Design review of a minibinder against Acidianus Cas2

A phenylalanine sat among the valines, leucines and isoleucines of the strands that this binder was modelled against. The target was the CRISPR-associated endoribonuclease Cas2 from Acidianus, and the binder was a helical protein of 83 residues. All structures and effects on binding were computed, and none was measured.

Target sequence: MIYVVVYDITDNLVRGRVADFLRSKGLKRIQYSVFSGELSSSQLKDVESGLWMITRRKKKLDLGERLSILIFPLTNNQFDQRIFIGLGKENGGEGEEILW

Starting binder sequence: SKMKYFNMMQKVGIIVIFLGEYKKKVDSQEVKDQIDRVGDAGKDYMMANAAVIKDPSKVKEVEKAEAEFEKEMSKLEKAIKSN

That phenylalanine was target F72, and the binder's first two helices lay against it and the surrounding surface. Each mutant was made from the running best and compared with it. Every change below is in the binder.

K58E was predicted to be tolerated. Neither side chain made lasting contact with the target from this loop, which probably explains why reversing the charge mattered so little. The starting design remained the running best.

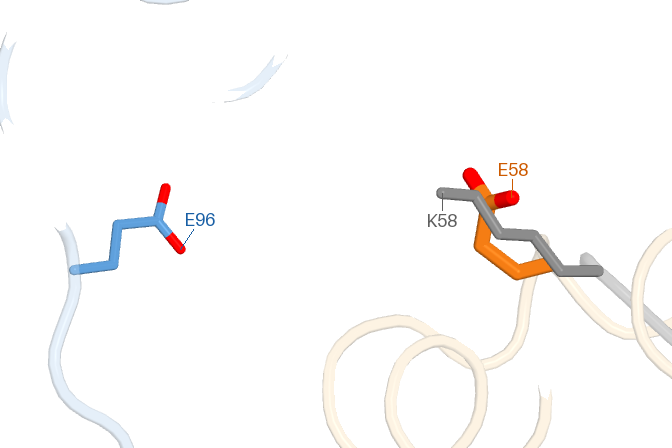
K58E near target E96, with the old side chain in gray, the new one in orange and target residues in blue. The close-ups each come from a single predicted structure, whose polar contacts are dashed; only those that persist from model to model count as bonds in the text.

M46F was predicted to be severely damaging and was dropped. The methionine, in the second helix, had rested against target V6 and F72, but the mutant could not be placed reliably on the target. A flexible chain may fit this space where a rigid ring cannot.

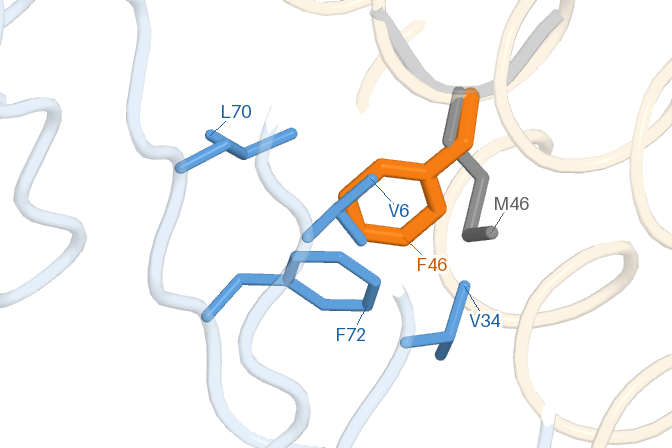
M46F laid onto the earlier design's pose, with target V6, V34, L70 and F72.

With Q10N, predicted binding was reduced. The glutamine, in the first helix, had lain against target F72 and hydrogen-bonded to the backbone of P73 and T75. Asparagine kept only the P73 bond and leaned on target L74 in a shifted pose. Being a carbon shorter, it probably could not span the same partners, so glutamine stayed.

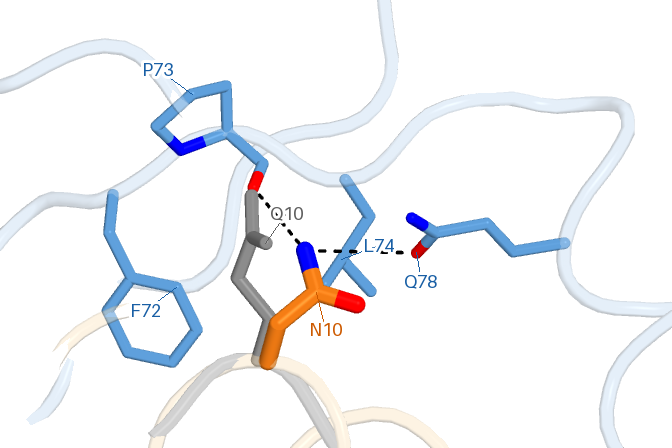
Q10N with the old binder laid onto the new pose, beside target F72, P73, L74 and Q78.

M47F was predicted to be advantageous. In the second helix, phenylalanine preserved the methionine's contacts with target V6, Y7, S68 and L70 and also reached D8 and F84. The broad ring seemed to cover this part of the strands more fully, and the mutant became the running best.

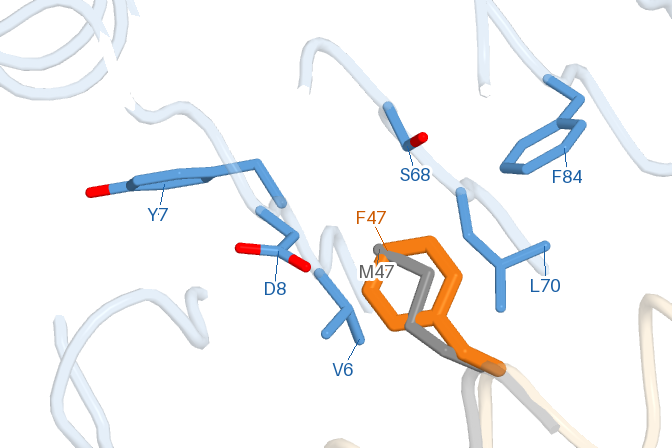
M47F among target V6, Y7, D8, S68, L70 and F84.

G39D was predicted to bind worse and was set aside. The glycine, in the second helix, had only grazed target Q31. Aspartate pressed against that residue and hydrogen-bonded to it, and binder D36 gained a bond to it too. These added contacts did not explain the decline.

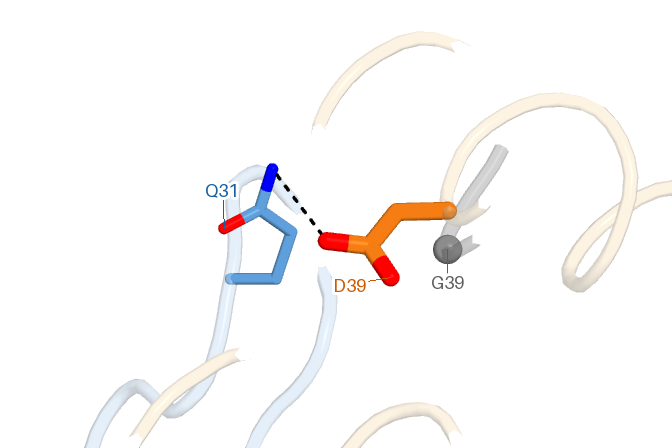
G39D beside target Q31.

For G39E, predicted binding was sharply reduced. Glutamate likewise lay against target Q31 and hydrogen-bonded to it, while binder V16 lost its packing there and binder F6 picked up target F79. Both acids may have cost more in crowding or in burial of charge than a hydrogen bond repaid. Glycine was retained.

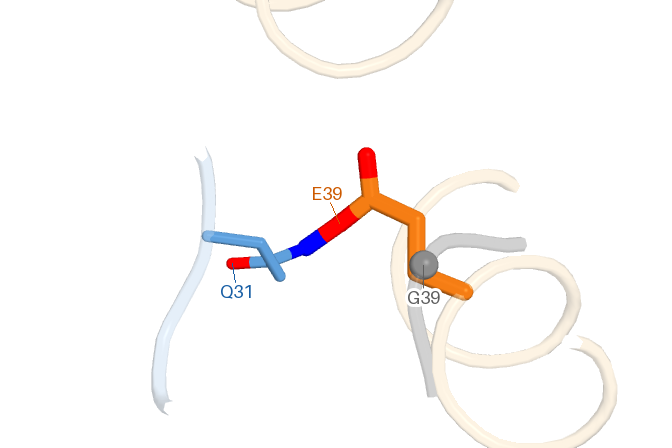
G39E beside target Q31.

K43V was predicted to bind better and became the running best. Valine sat against target V6 from the second helix, as lysine had, but a compact, uncharged side chain plausibly suited that nonpolar partner better. Binder D40 also gained a hydrogen bond to target Q31, while binder V16 drew away from it.

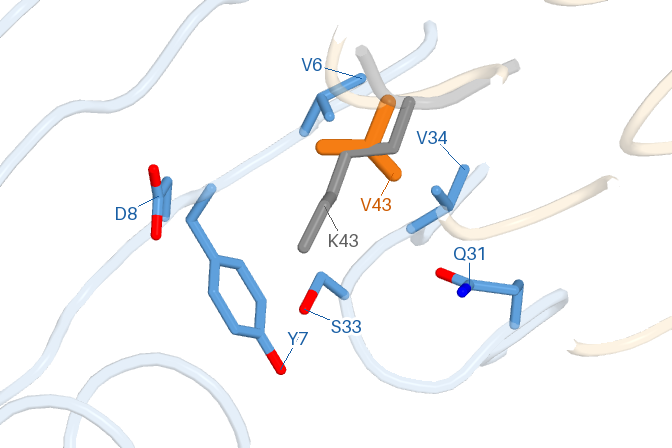
K43V with target V6, Y7, D8, Q31, S33 and V34.

K25E left predicted binding unchanged and was not kept. This position in the first helix had no persistent partner on the target with either charge.

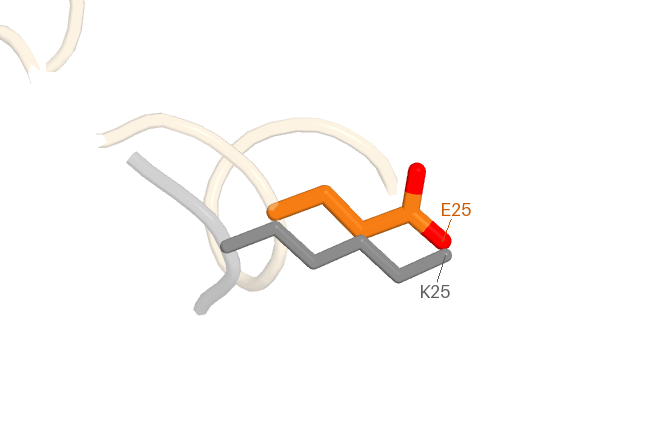
K25E, with no target residue close enough to be drawn.

M3R was predicted to be tolerated. Near the start of the first helix, arginine traded the methionine's packing against target N77 and F79 for a hydrogen bond to the N77 backbone, and binder F47 lost touch with target F84. The gains and losses may have balanced, and the running best stood.

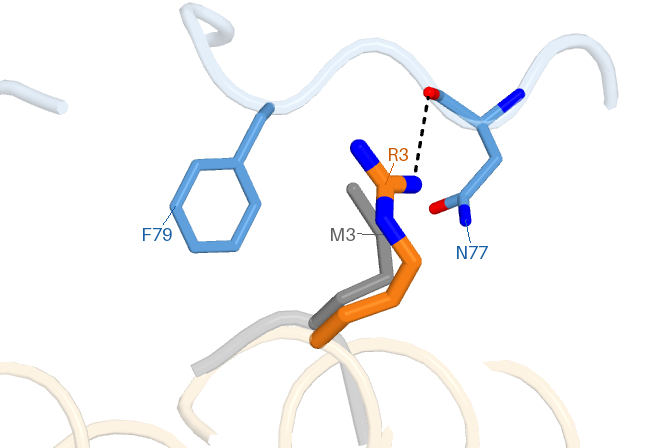
M3R beside target N77 and F79.

Q10L was predicted to bind much worse and was discarded. Leucine lay against target F72 and L74, but its side chain could not make the glutamine's hydrogen bonds to target P73 and N76. The bond from binder D40 to target Q31 also disappeared. Together with Q10N, this suggested that the position needed both reach and a polar tip.

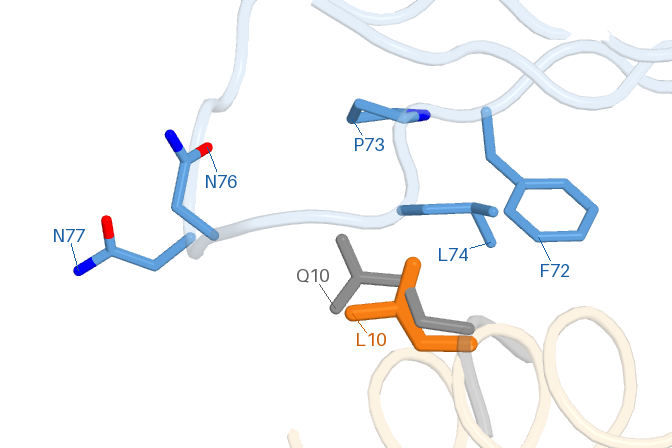
Q10L with target F72, P73, L74, N76 and N77.

F6P/M9F/D36E was predicted to be highly damaging and was not pursued. Binder F6 had contacted target P73, N77, F79 and R82, whereas proline, which tends to disrupt helices, only brushed F79. Binder F9 kept the methionine's contacts with target L70 and F72 but lost R82. Binder E36 formed a backbone hydrogen bond with target Q31, while binder D40 lost its bond there and binder Q10 left target F72. The proline was a plausible cause, but none of these changes was tested alone.

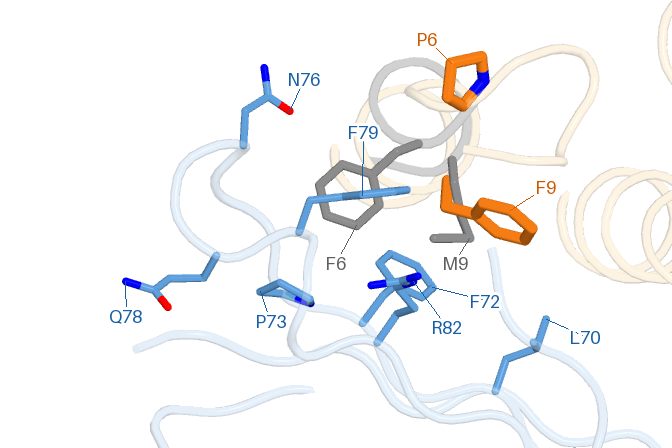
M9F and F6P with target L70, F72, P73, N76, Q78, F79 and R82.

With M3R/V16L/G20S, predicted binding was improved, and all three changes entered the running best. In the first helix, S20 settled against target I30 and hydrogen-bonded to its backbone, where glycine had hardly made contact. Binder L16, like the valine before it, only skimmed target I30 and V34, and binder R3 gave up target N77 and F79 for a faint contact with Q81. Since M3R alone had been neutral, the serine's new bond was an attractive explanation, though its effect was never separated from the leucine's.

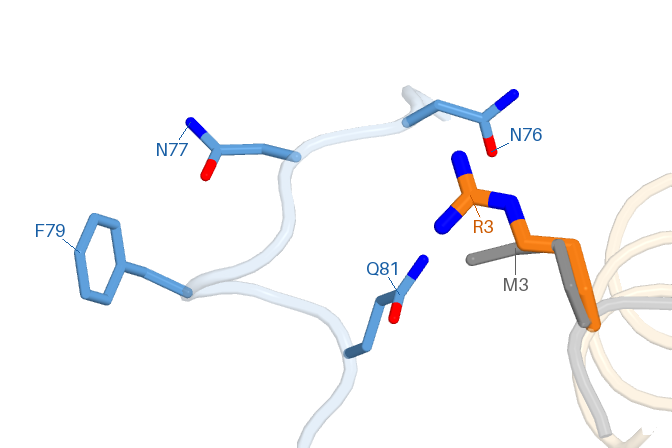
M3R with target N76, N77, F79 and Q81.

F6E/L16V/V43A was predicted to bind far worse, so the running best was retained. Binder E6 abandoned the ring's contacts with target F72, P73, Q81 and I83, instead touching F79 and forming a salt bridge with R82. Binder V16 rested on target I30, while binder A43 scarcely reached target V6. The salt bridge was evidently not enough, perhaps because nonpolar packing had thinned in both helices, but the loss could not be assigned to one change.

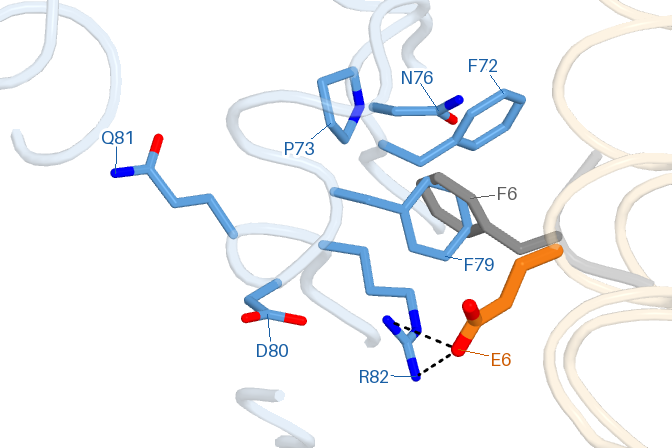
F6E with target F72, P73, N76, F79, D80, Q81 and R82.

K64A had no appreciable effect on predicted binding and was left out. Both lysine and alanine, in the third helix, stayed clear of any regular contact with the target.

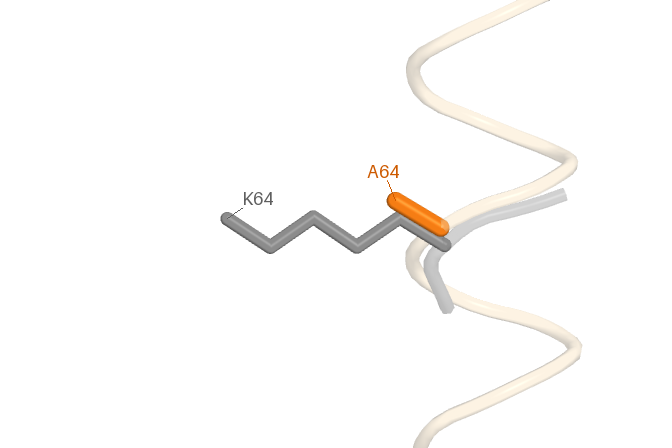
K64A, with no target residue near enough to be shown.

I14Y was predicted to be tolerated. Tyrosine kept the isoleucine's packing from the first helix onto target L74 and added a hydrogen bond to that residue's backbone. There appeared to be room for a ring, but the extra bond brought no clear benefit, and isoleucine stayed.

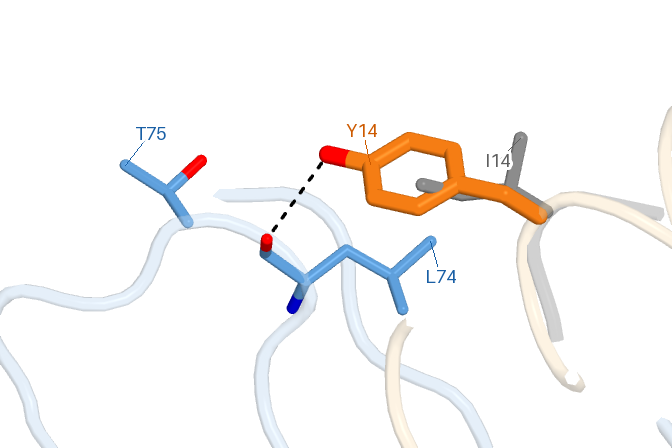
I14Y beside target L74 and T75.

L16W was predicted to be damaging and was rejected. Where leucine had made only light contact, tryptophan packed against target V4, V6, I30 and V34. However, the pose shifted, binder I17 lost target I30 and S36, and binder M46 lost target V6. The large ring seemed to win its contacts by displacing other interface residues.

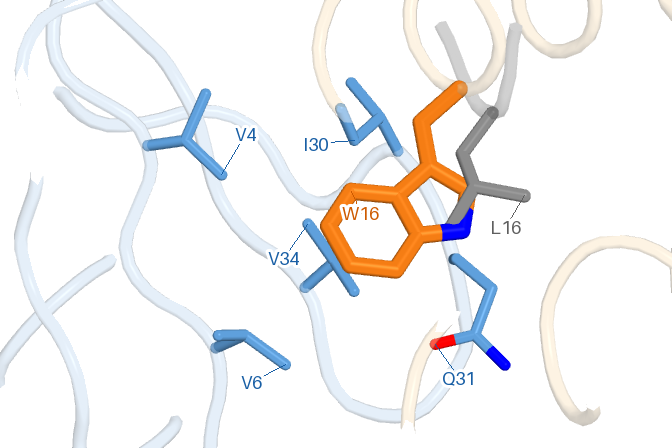
L16W among target V4, V6, I30, Q31 and V34.

For F6R, predicted binding was essentially unchanged, and phenylalanine stayed. Arginine exchanged the contacts with target F72, P73, Q81 and I83 for one with F79. Binder Q10 also reached F79, while losing its bond to the target T75 backbone. The ring therefore looked replaceable, and its removal alone was unlikely to explain the earlier mutants containing F6P or F6E.

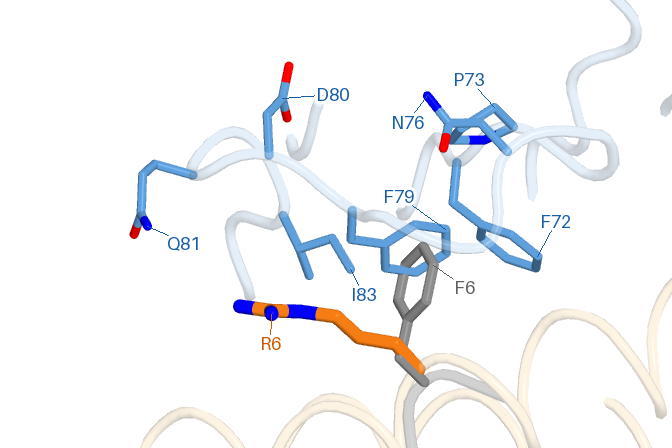
F6R with target F72, P73, N76, F79, D80, Q81 and I83.

L16E/A50G/I53S was predicted to bind much worse and was dropped. Binder L16 had been near target I30 and V34, A50 had sat on target L70, and I53 had lain against target W100. The mutant gave no dependable pose. A charge beside nonpolar residues, a helix-weakening glycine and the loss of a hydrophobic contact could each have contributed.

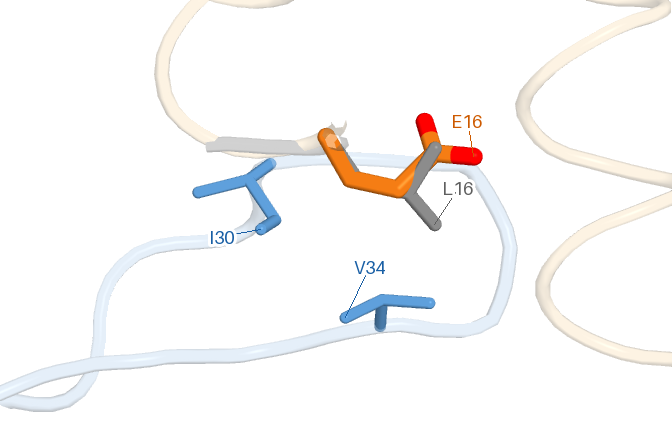
L16E laid onto the earlier design's pose, with target I30 and V34.

The best design overall carried M3R/V16L/G20S/K43V/M47F. It was predicted to bind far better than the starting design, with a confidently modelled interface.

Final binder sequence: SKRKYFNMMQKVGIILIFLSEYKKKVDSQEVKDQIDRVGDAGVDYMFANAAVIKDPSKVKEVEKAEAEFEKEMSKLEKAIKSN

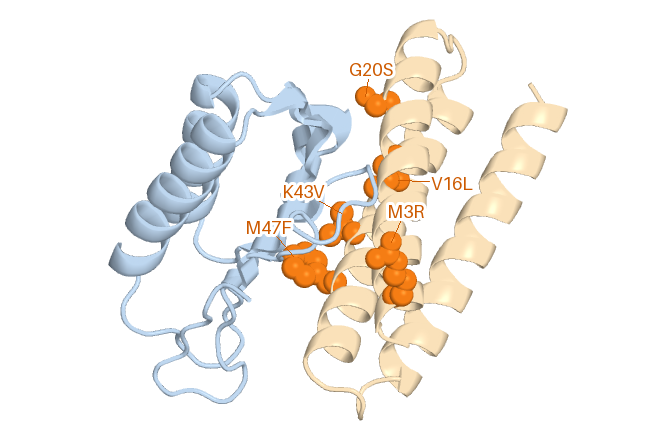
The final complex, with the target in pale blue, the binder in pale orange and side chains that differ from the start as orange spheres.

The predictions favored closely fitted nonpolar side chains over target V6, L70 and F72. On the binder, that meant a compact valine at 43, a flexible methionine at 46 and an aromatic ring at 47. Binder M9, I17, A50 and I53 completed the packing, though none was changed alone. The favored polar anchor was glutamine at binder position 10, long enough to lie against target F72 while hydrogen-bonding to the P73 and T75 backbone and to N76. Binder S20 and D40 added bonds to target I30 and Q31, with their individual value untested.

The predictions argued against acids in place of binder G39, a shorter or nonpolar residue at 10, phenylalanine at 46 and tryptophan at 16. They allowed arginine at 3 or 6, tyrosine at 14 and the charge changes tried away from the interface. Added contacts alone were a poor guide, and the models tended to favor side chains that fitted the available space while leaving the main packing in place.